A binder for this site on the tRNA/rRNA methyltransferase SpoU type domain-containing protein faced a mixed chemical problem. Aromatic and aliphatic side chains on the target's strands lay beside loops and a helix end bearing acids, lysines and exposed backbone. Covering such a surface means burying hydrophobic groups without stranding polar ones.

Target sequence: MPHLYEEGDLPGLLADRPDPLILILDCIQDPHNLGACLRTADAAGCACVIMPKDKSCQVTETVVRVSCGGAHSVPLVRVTNLARAMERLKELGVWIVGTADETTQSLYDIDLKGPIAIVVGAEGEGMRRLTGELCDFQARIPMASSGRVPCLNVSVATGVSLFEAVRQRKAAKK

Starting minibinder, 81 residues: DEMTRAELERFVHDHPEIAELVARMAELAERAGDDAADEERRRVFREYRRLMKPVWFADGDLHRRFFRLVHSGGFIAFLAQ

Folding the sequences together gives this model.
């Protein structure tokens, strides 16, 4: 079973990373979605993944298996108070971008190259209200105007969001 | 990678209020654990981030380089000169 980190570990996890990419999962309860998100976070080079201890999926054997090694390679930080952890990230110089379907700001227009945390919330309900209020920006992944589906699967939203950050970062290096 | 002295002087010239807030937060950090100082540091920090948000939008590279300088203690060392 993978090692689980705590809020107090955040400064050490970020210490040697000038432009960390961080994933915050708010109320993700499906073990397949959690496993997929951990796999994706590893592939995107995330410094860590943060999730609350309550109202969240436990790290089960299913999560580990679905993550394809990501659960062991990307630090998973379980926190008792997500709001406090988000404030701690801000103190460490991290800017927080929340994904939300009901905003007009496009994720593709936000500079994701610096110290960035991206928040993905539960399908349908999105981020909890306080979590959203603590984000520096709320942004959407633009969808086709004629579509009837109200939201993306959470692991898909994670993939799109993290890999837009990867795309921007790779383009900037050259 | 790091801000040059000229860039830092220009940043302070363009954003004296941000420089002052960083210095104030460093002063308050010396009294960490005192409830009044901790509360004031949080208030100053919120204002710092409010002022830095447009800097991040306008020039993310400048923002990242300034952050690294502040985090290393280099900005406070610069102000002491």
């Amino acid at each position: 079973m993978p090692h689980l980190y705590e809020e107090g570990d955040l400064p050490g996890l970020l210490a040697d990373r000038p432009d960390p990419l961080i994933l915050i999962l708010d109320c993700i309860q499906d073990p397949h979605n959690l496993g997929a998100c951990l796999r994706t976070a590893d592939a995107a080079g995330c410094a860590c993944v943060i999730m609350p201890k309550d109202k969240s999926c436990q790290v089960t054997e299913t999560v580990v298996r679905v993550s394809c090694g990501g659960a062991h390679s990307v630090p998973l930080v379980r926190v008792t108070n997500l709001a406090r952890a988000m404030e701690r990230l801000k103190e460490l110089g991290v800017w927080i971008v929340g994904t939300a379907d009901e905003t007009t700001q496009s994720l593709y227009d936000i500079d994701l190259k610096g110290p960035i945390a991206i928040v993905v919330g539960a399908e349908g309900e999105g981020m909890r209200r306080l979590t959203g209020e603590l984000c520096d920006f709320q942004a959407r992944i633009p969808m086709a105007s004629s579509g009837r589906v109200p939201c993306l699967n959470v692991s898909v939203a994670t993939g799109v969001s993290l890999f837009e950050a990867v795309r921007q970062r790779k383009a900037a290096k050259k | 990678d790091e801000m040059t002295r000229a860039e830092l002087e220009r940043f302070v010239h363009d954003h004296p209020e941000i420089a002052e807030l960083v210095a104030r937060m460093a002063e308050l950090a010396e009294r960490a654990g005192d409830d009044a100082a901790d509360e004031e540091r949080r208030r100053v920090f919120r204002e710092y981030r409010r002022l830095m948000k447009p800097v991040w939008f306008a020039d993310g590279d400048l923002h990242r380089r300034f952050f690294r300088l502040v985090h290393s203690g280099g900005f406070i060392a610069f102000l002491a000169q």

All structures and binding outcomes here were computer predictions, not measurements.

The binder met the target with its third and fourth helices. Each mutant was built from, and compared with, the best design so far, called the reference. Mutated positions always belong to the binder.

The first mutant combined R to Q at position 49, W to R at position 56 and R to G at position 64. In helix 3, R49 had paired with target D136 and hydrogen-bonded to the V94 backbone, while W56 lay against target W95, I110, I116 and F137. In helix 4, R64 had paired with target D111. Predicted affinity decreased sharply, and no reliable complex emerged. Removing two salt bridges and putting a charge on a hydrophobic patch could each have contributed.

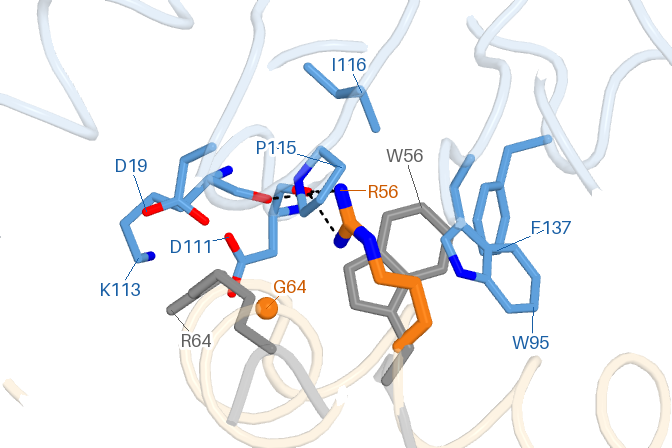
W to R at position 56 and R to G at position 64, with old side chains gray, new ones orange, and target residues including W95, D111 and F137 blue. The close-ups each come from a single predicted structure, whose polar contacts are dashed; a bond that most other predictions lack is treated as absent in the text.

R to I at position 64 replaced the arginine that paired with target D111 and rested along K113, G114 and P115. This mutant was predicted to bind worse and could not be placed with confidence. A short, branched hydrocarbon probably suited that polar loop poorly.

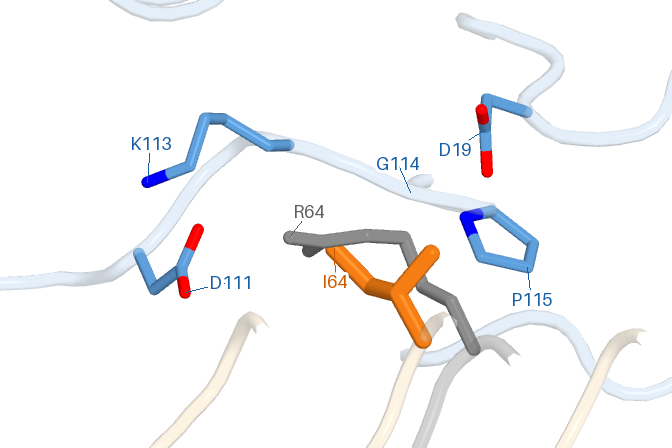
R to I at position 64, near target D111, K113, G114 and P115.

G to R at position 60 added a side chain in helix 4, where glycine had only grazed target D111. Predicted affinity increased, and the mutant became the reference. R60 formed a salt bridge with target D111 and hydrogen bonds to the backbone of D111 and K113. Arginine's reach and multiple donors likely let it engage both the acid and the loop's carbonyls.

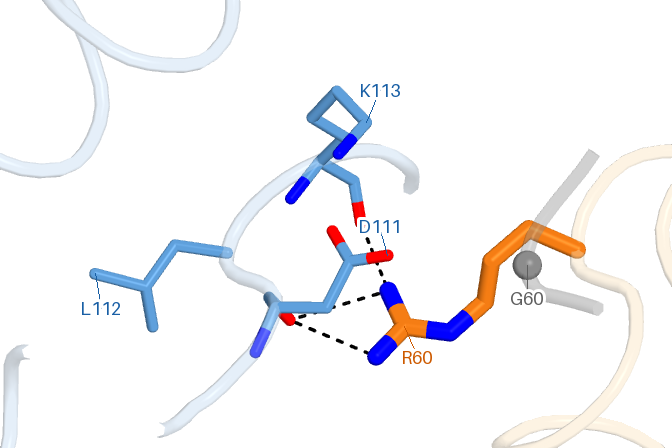
G to R at position 60, beside target D111, L112 and K113.

Next came F to N at position 57, F to D at position 67 and H to N at position 71. F57 had leaned on target F137, F67 had covered target L92 and G93, and H71 had brushed target E91. The result was a predicted gain, and all three were carried forward. D67 hydrogen-bonded to target W95, the asparagines made only faint contact, and binder R60 lost its salt bridge. An acceptor for the indole NH may have helped, although no mutation was isolated.

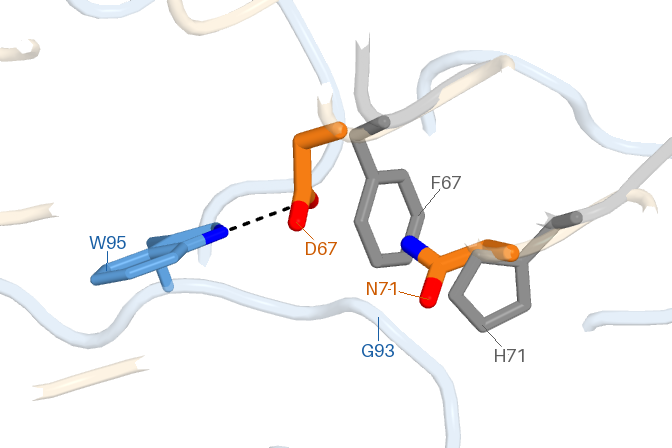
F to D at position 67 and H to N at position 71 near target G93 and W95, with the old binder laid onto the new pose.

R to N at position 60 was paired with R to V at position 68. R60 had contacted target D111 and the K113 backbone, and R68, also in helix 4, had formed a salt bridge with target D19. The mutant was expected to be a much weaker binder. N60 still touched D111 but missed the backbone, and V68 scarcely reached D19. Both replacements probably lacked the length and charge these loops favored.

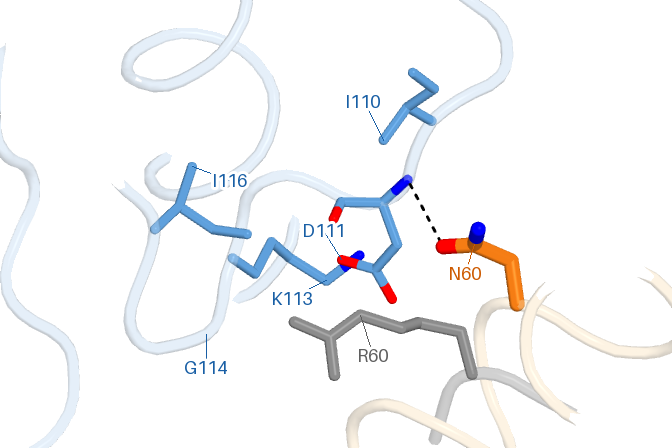
R to N at position 60, with target I110, D111 and K113.

Another mutant carried N to P at position 57 and R to E at positions 60 and 68. N57 had skimmed target F137, while the arginines met target D111 and D19. A large predicted loss followed, with no dependable bound structure. The glutamates likely repelled those aspartates, and proline may have distorted helix 3.

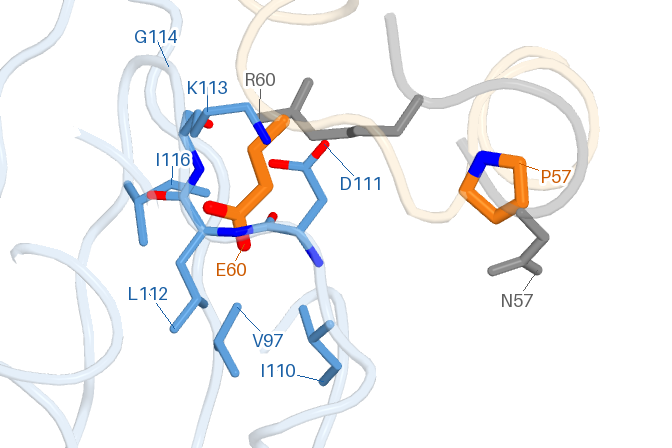
R to E at position 60 and N to P at position 57, laid onto the earlier design's pose near target I110, D111 and K113.

R to Y at position 60 and R to K at position 68 altered the partners of the target's K113 backbone and D19, respectively. Together they were predicted to diminish binding greatly. K68 kept the salt bridge, whereas Y60 rested on target D111 without the backbone hydrogen bond, a plausible part of the cost.

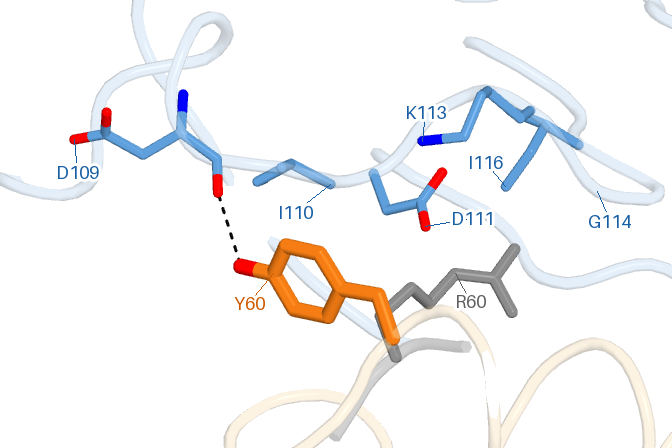
R to Y at position 60, near target D109, D111 and K113.

Made alone, R to Y at position 60 again replaced the arginine bonded to the target's K113 backbone. Predicted affinity decreased, though less than for the pair. Y60 again touched only target D111, suggesting that the hydrogen bond mattered. The comparison also implied that lysine at position 68 had cost something, despite preserving the salt bridge.

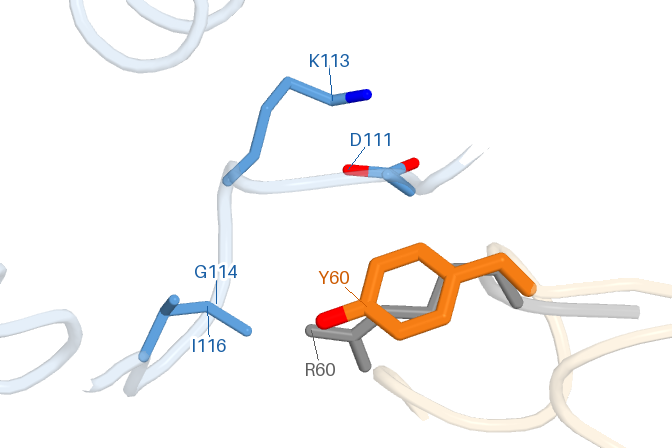
R to Y at position 60, beside target D111, K113, G114 and I116.

W to L at position 56 changed the residue lying across target W95, I110, I116 and F137. The mutant was predicted to bind far worse, and its placement was uncertain. Leucine, although hydrophobic, probably could not span the patch as the broad indole had.

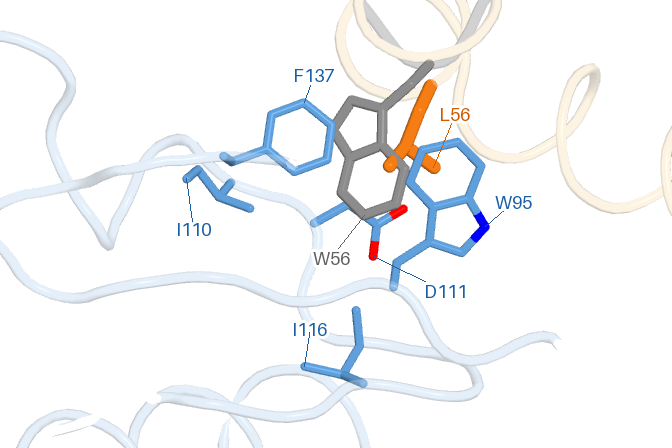
W to L at position 56, facing target W95, I110, I116 and F137.

P to D at position 54 affected a helix 3 residue with no lasting target contact. It was predicted to boost binding and joined the reference. D54 also stayed clear of the target, so contacts did not explain the result. Removing a proline may have steadied the helix carrying W56.

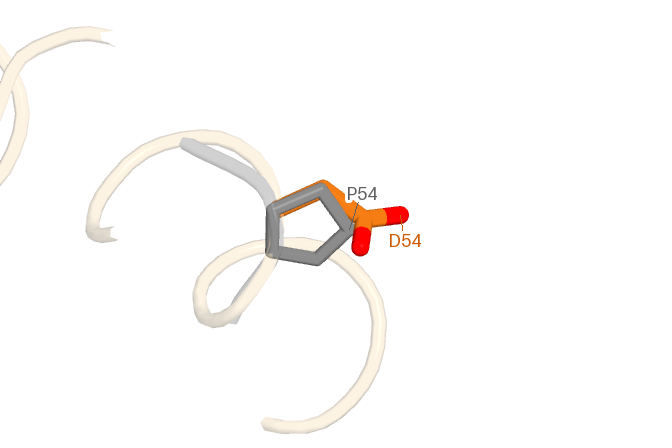
P to D at position 54, with no target residue close enough to draw.

M to L at position 25, in helix 2, likewise changed a residue outside the interface. Predicted affinity was essentially unchanged, and methionine stayed. Leucine made no steady contact either and seemed a neutral hydrophobic substitute.

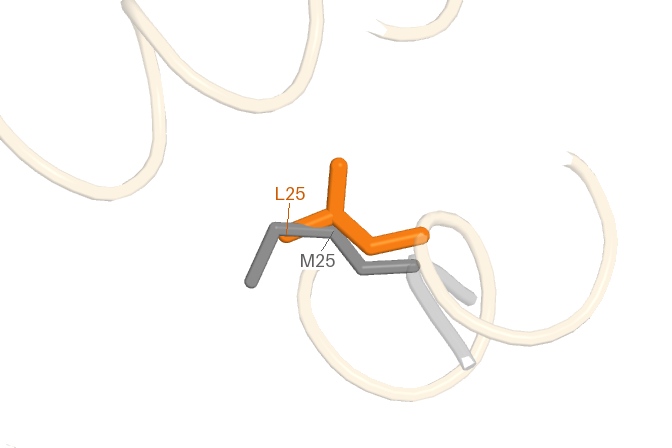
M to L at position 25, with no target residue nearby.

H to F at position 63 exchanged the helix 4 ring that sat against target W95. The predicted loss was large. F63 still met W95, but binder W56 lost contact with target W95 and I116, and R60 lost its bond to the target's K113 backbone. The bulkier, nonpolar ring apparently unsettled its neighbors.

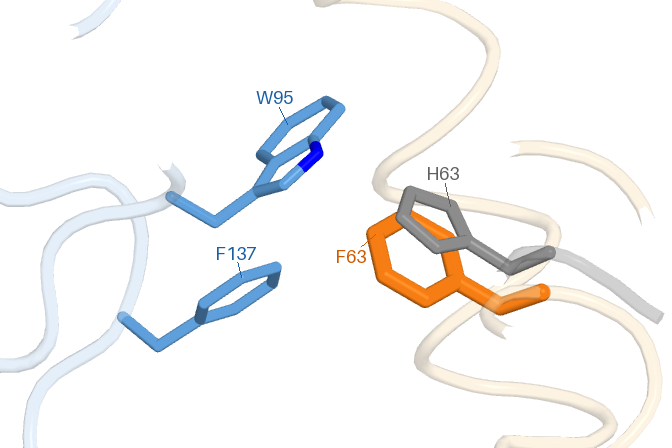
H to F at position 63, beside target W95 and F137.

E to R at position 39 came with D to N at position 67. E39, in helix 3, had no regular target partner, while D67 hydrogen-bonded to target W95. Expected to be a stronger binder, this mutant became the reference. R39 remained out of contact, and N67 kept the W95 bond while adding one to the target's G93 backbone. An amide's ability to both donate and accept offered a likely reason, though the charge reversal at position 39 may also have contributed.

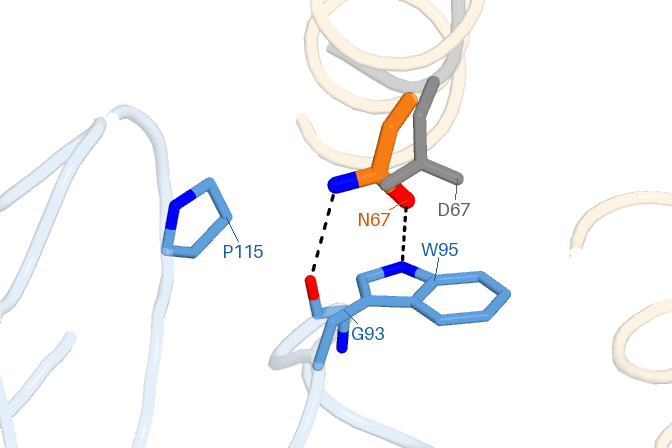
D to N at position 67, with target G93, W95 and P115.

F to M at position 45 replaced a helix 3 ring resting on target K90 and E91. Predicted binding held about level, and the reference was retained. M45 touched only E91, suggesting that a flexible hydrophobic side chain sufficed here.

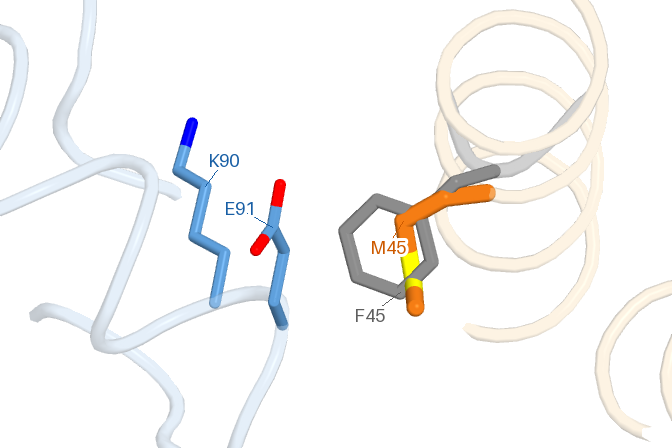
F to M at position 45, against target K90 and E91.

H to F at position 63 was then combined with R to G at position 64, changing the partners of target W95 and the D111 loop. Predicted affinity decreased steeply. F63 stayed on W95, but G64 hardly reached D111, and binder W56 traded target W95 and I116 for I110. Disturbed packing and the missing salt bridge were both plausible causes.

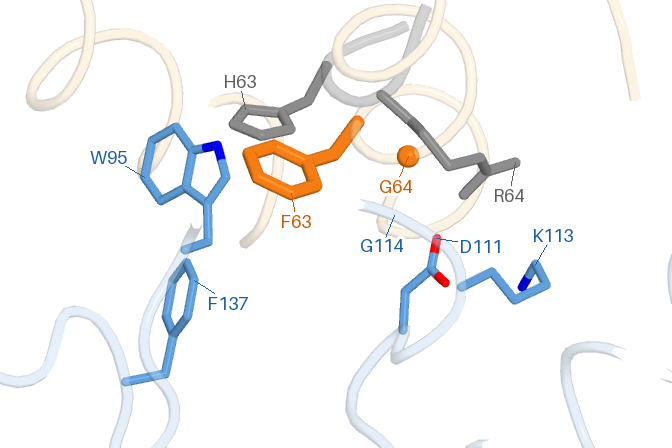
H to F at position 63 and R to G at position 64, near target W95, D111 and K113.

F to N at position 45 and M to E at position 52 changed helix 3 residues that had covered target K90 and E91, and W95, respectively. This mutant was predicted to bind much worse. N45 made only glancing contact, E52 lay against W95, and binder R60 exchanged its backbone bonds to target D111 and K113 for one to D109. Lost hydrophobic cover and a partly buried charge may both have hurt.

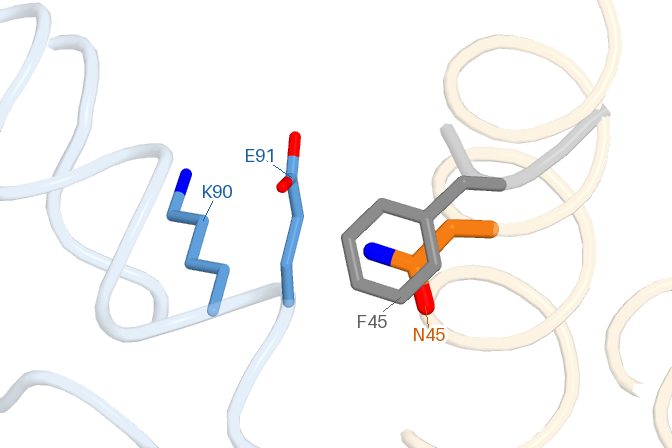
F to N at position 45, beside target K90 and E91.

R to H at position 60 and R to A at position 64 replaced both arginines paired with target D111 in the reference. A large predicted loss resulted. H60 only brushed the loop and A64 had no steady contact, so the acid was probably left without a partner.

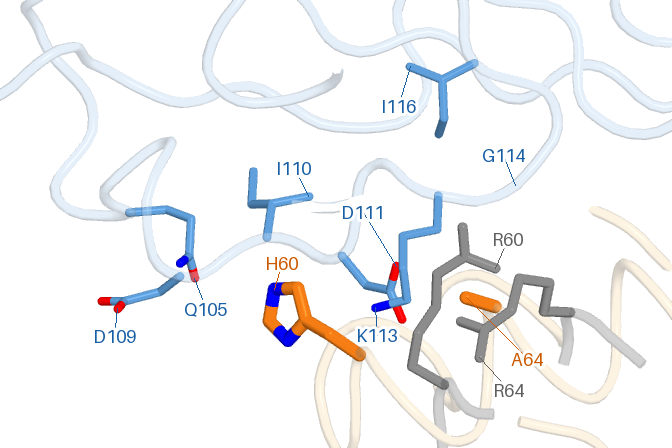
R to H at position 60 and R to A at position 64, near target D109, I110, D111 and K113.

The best design overall carried E to R at position 39, P to D at position 54, F to N at positions 57 and 67, G to R at position 60 and H to N at position 71. It was predicted to bind far better than the start, with a confidently modelled interface.

Final sequence: DEMTRAELERFVHDHPEIAELVARMAELAERAGDDAADRERRRVFREYRRLMKDVWNADRDLHRRFNRLVNSGGFIAFLAQ

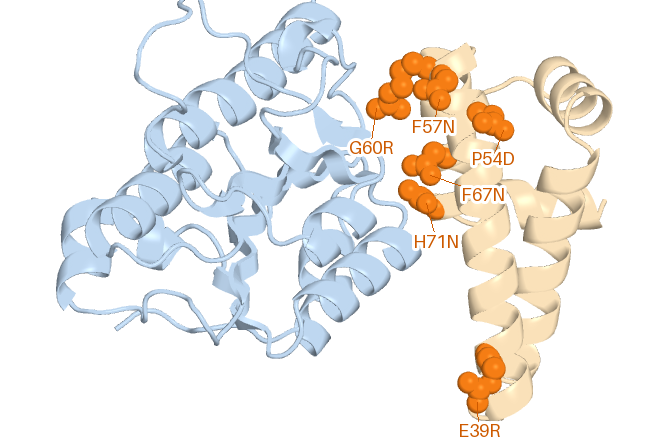
The final complex, with the target pale blue, the binder pale orange and side chains that differ from the start as orange spheres.

The predictions favored a hydrophobic center ringed by polar partners. At the center, binder W56 spread a large aromatic ring over target W95, I116 and F137, while M52 and the compact H63 also met W95. At the rim, arginines at positions 60 and 64 engaged the target's D111 loop, and another at position 68 reached target D19. Binder N67 offered a small amide to target G93 and W95, and position 45 accepted phenylalanine or methionine. Binder R49 and K53 met target D136, and N71 bonded to target G93, though none was tested alone. The predictions also favored aspartate over proline at position 54. They disfavored shrinking W56, putting phenylalanine at position 63, making positions 45 and 52 polar together, and replacing the rim arginines, apparently even with lysine at position 68.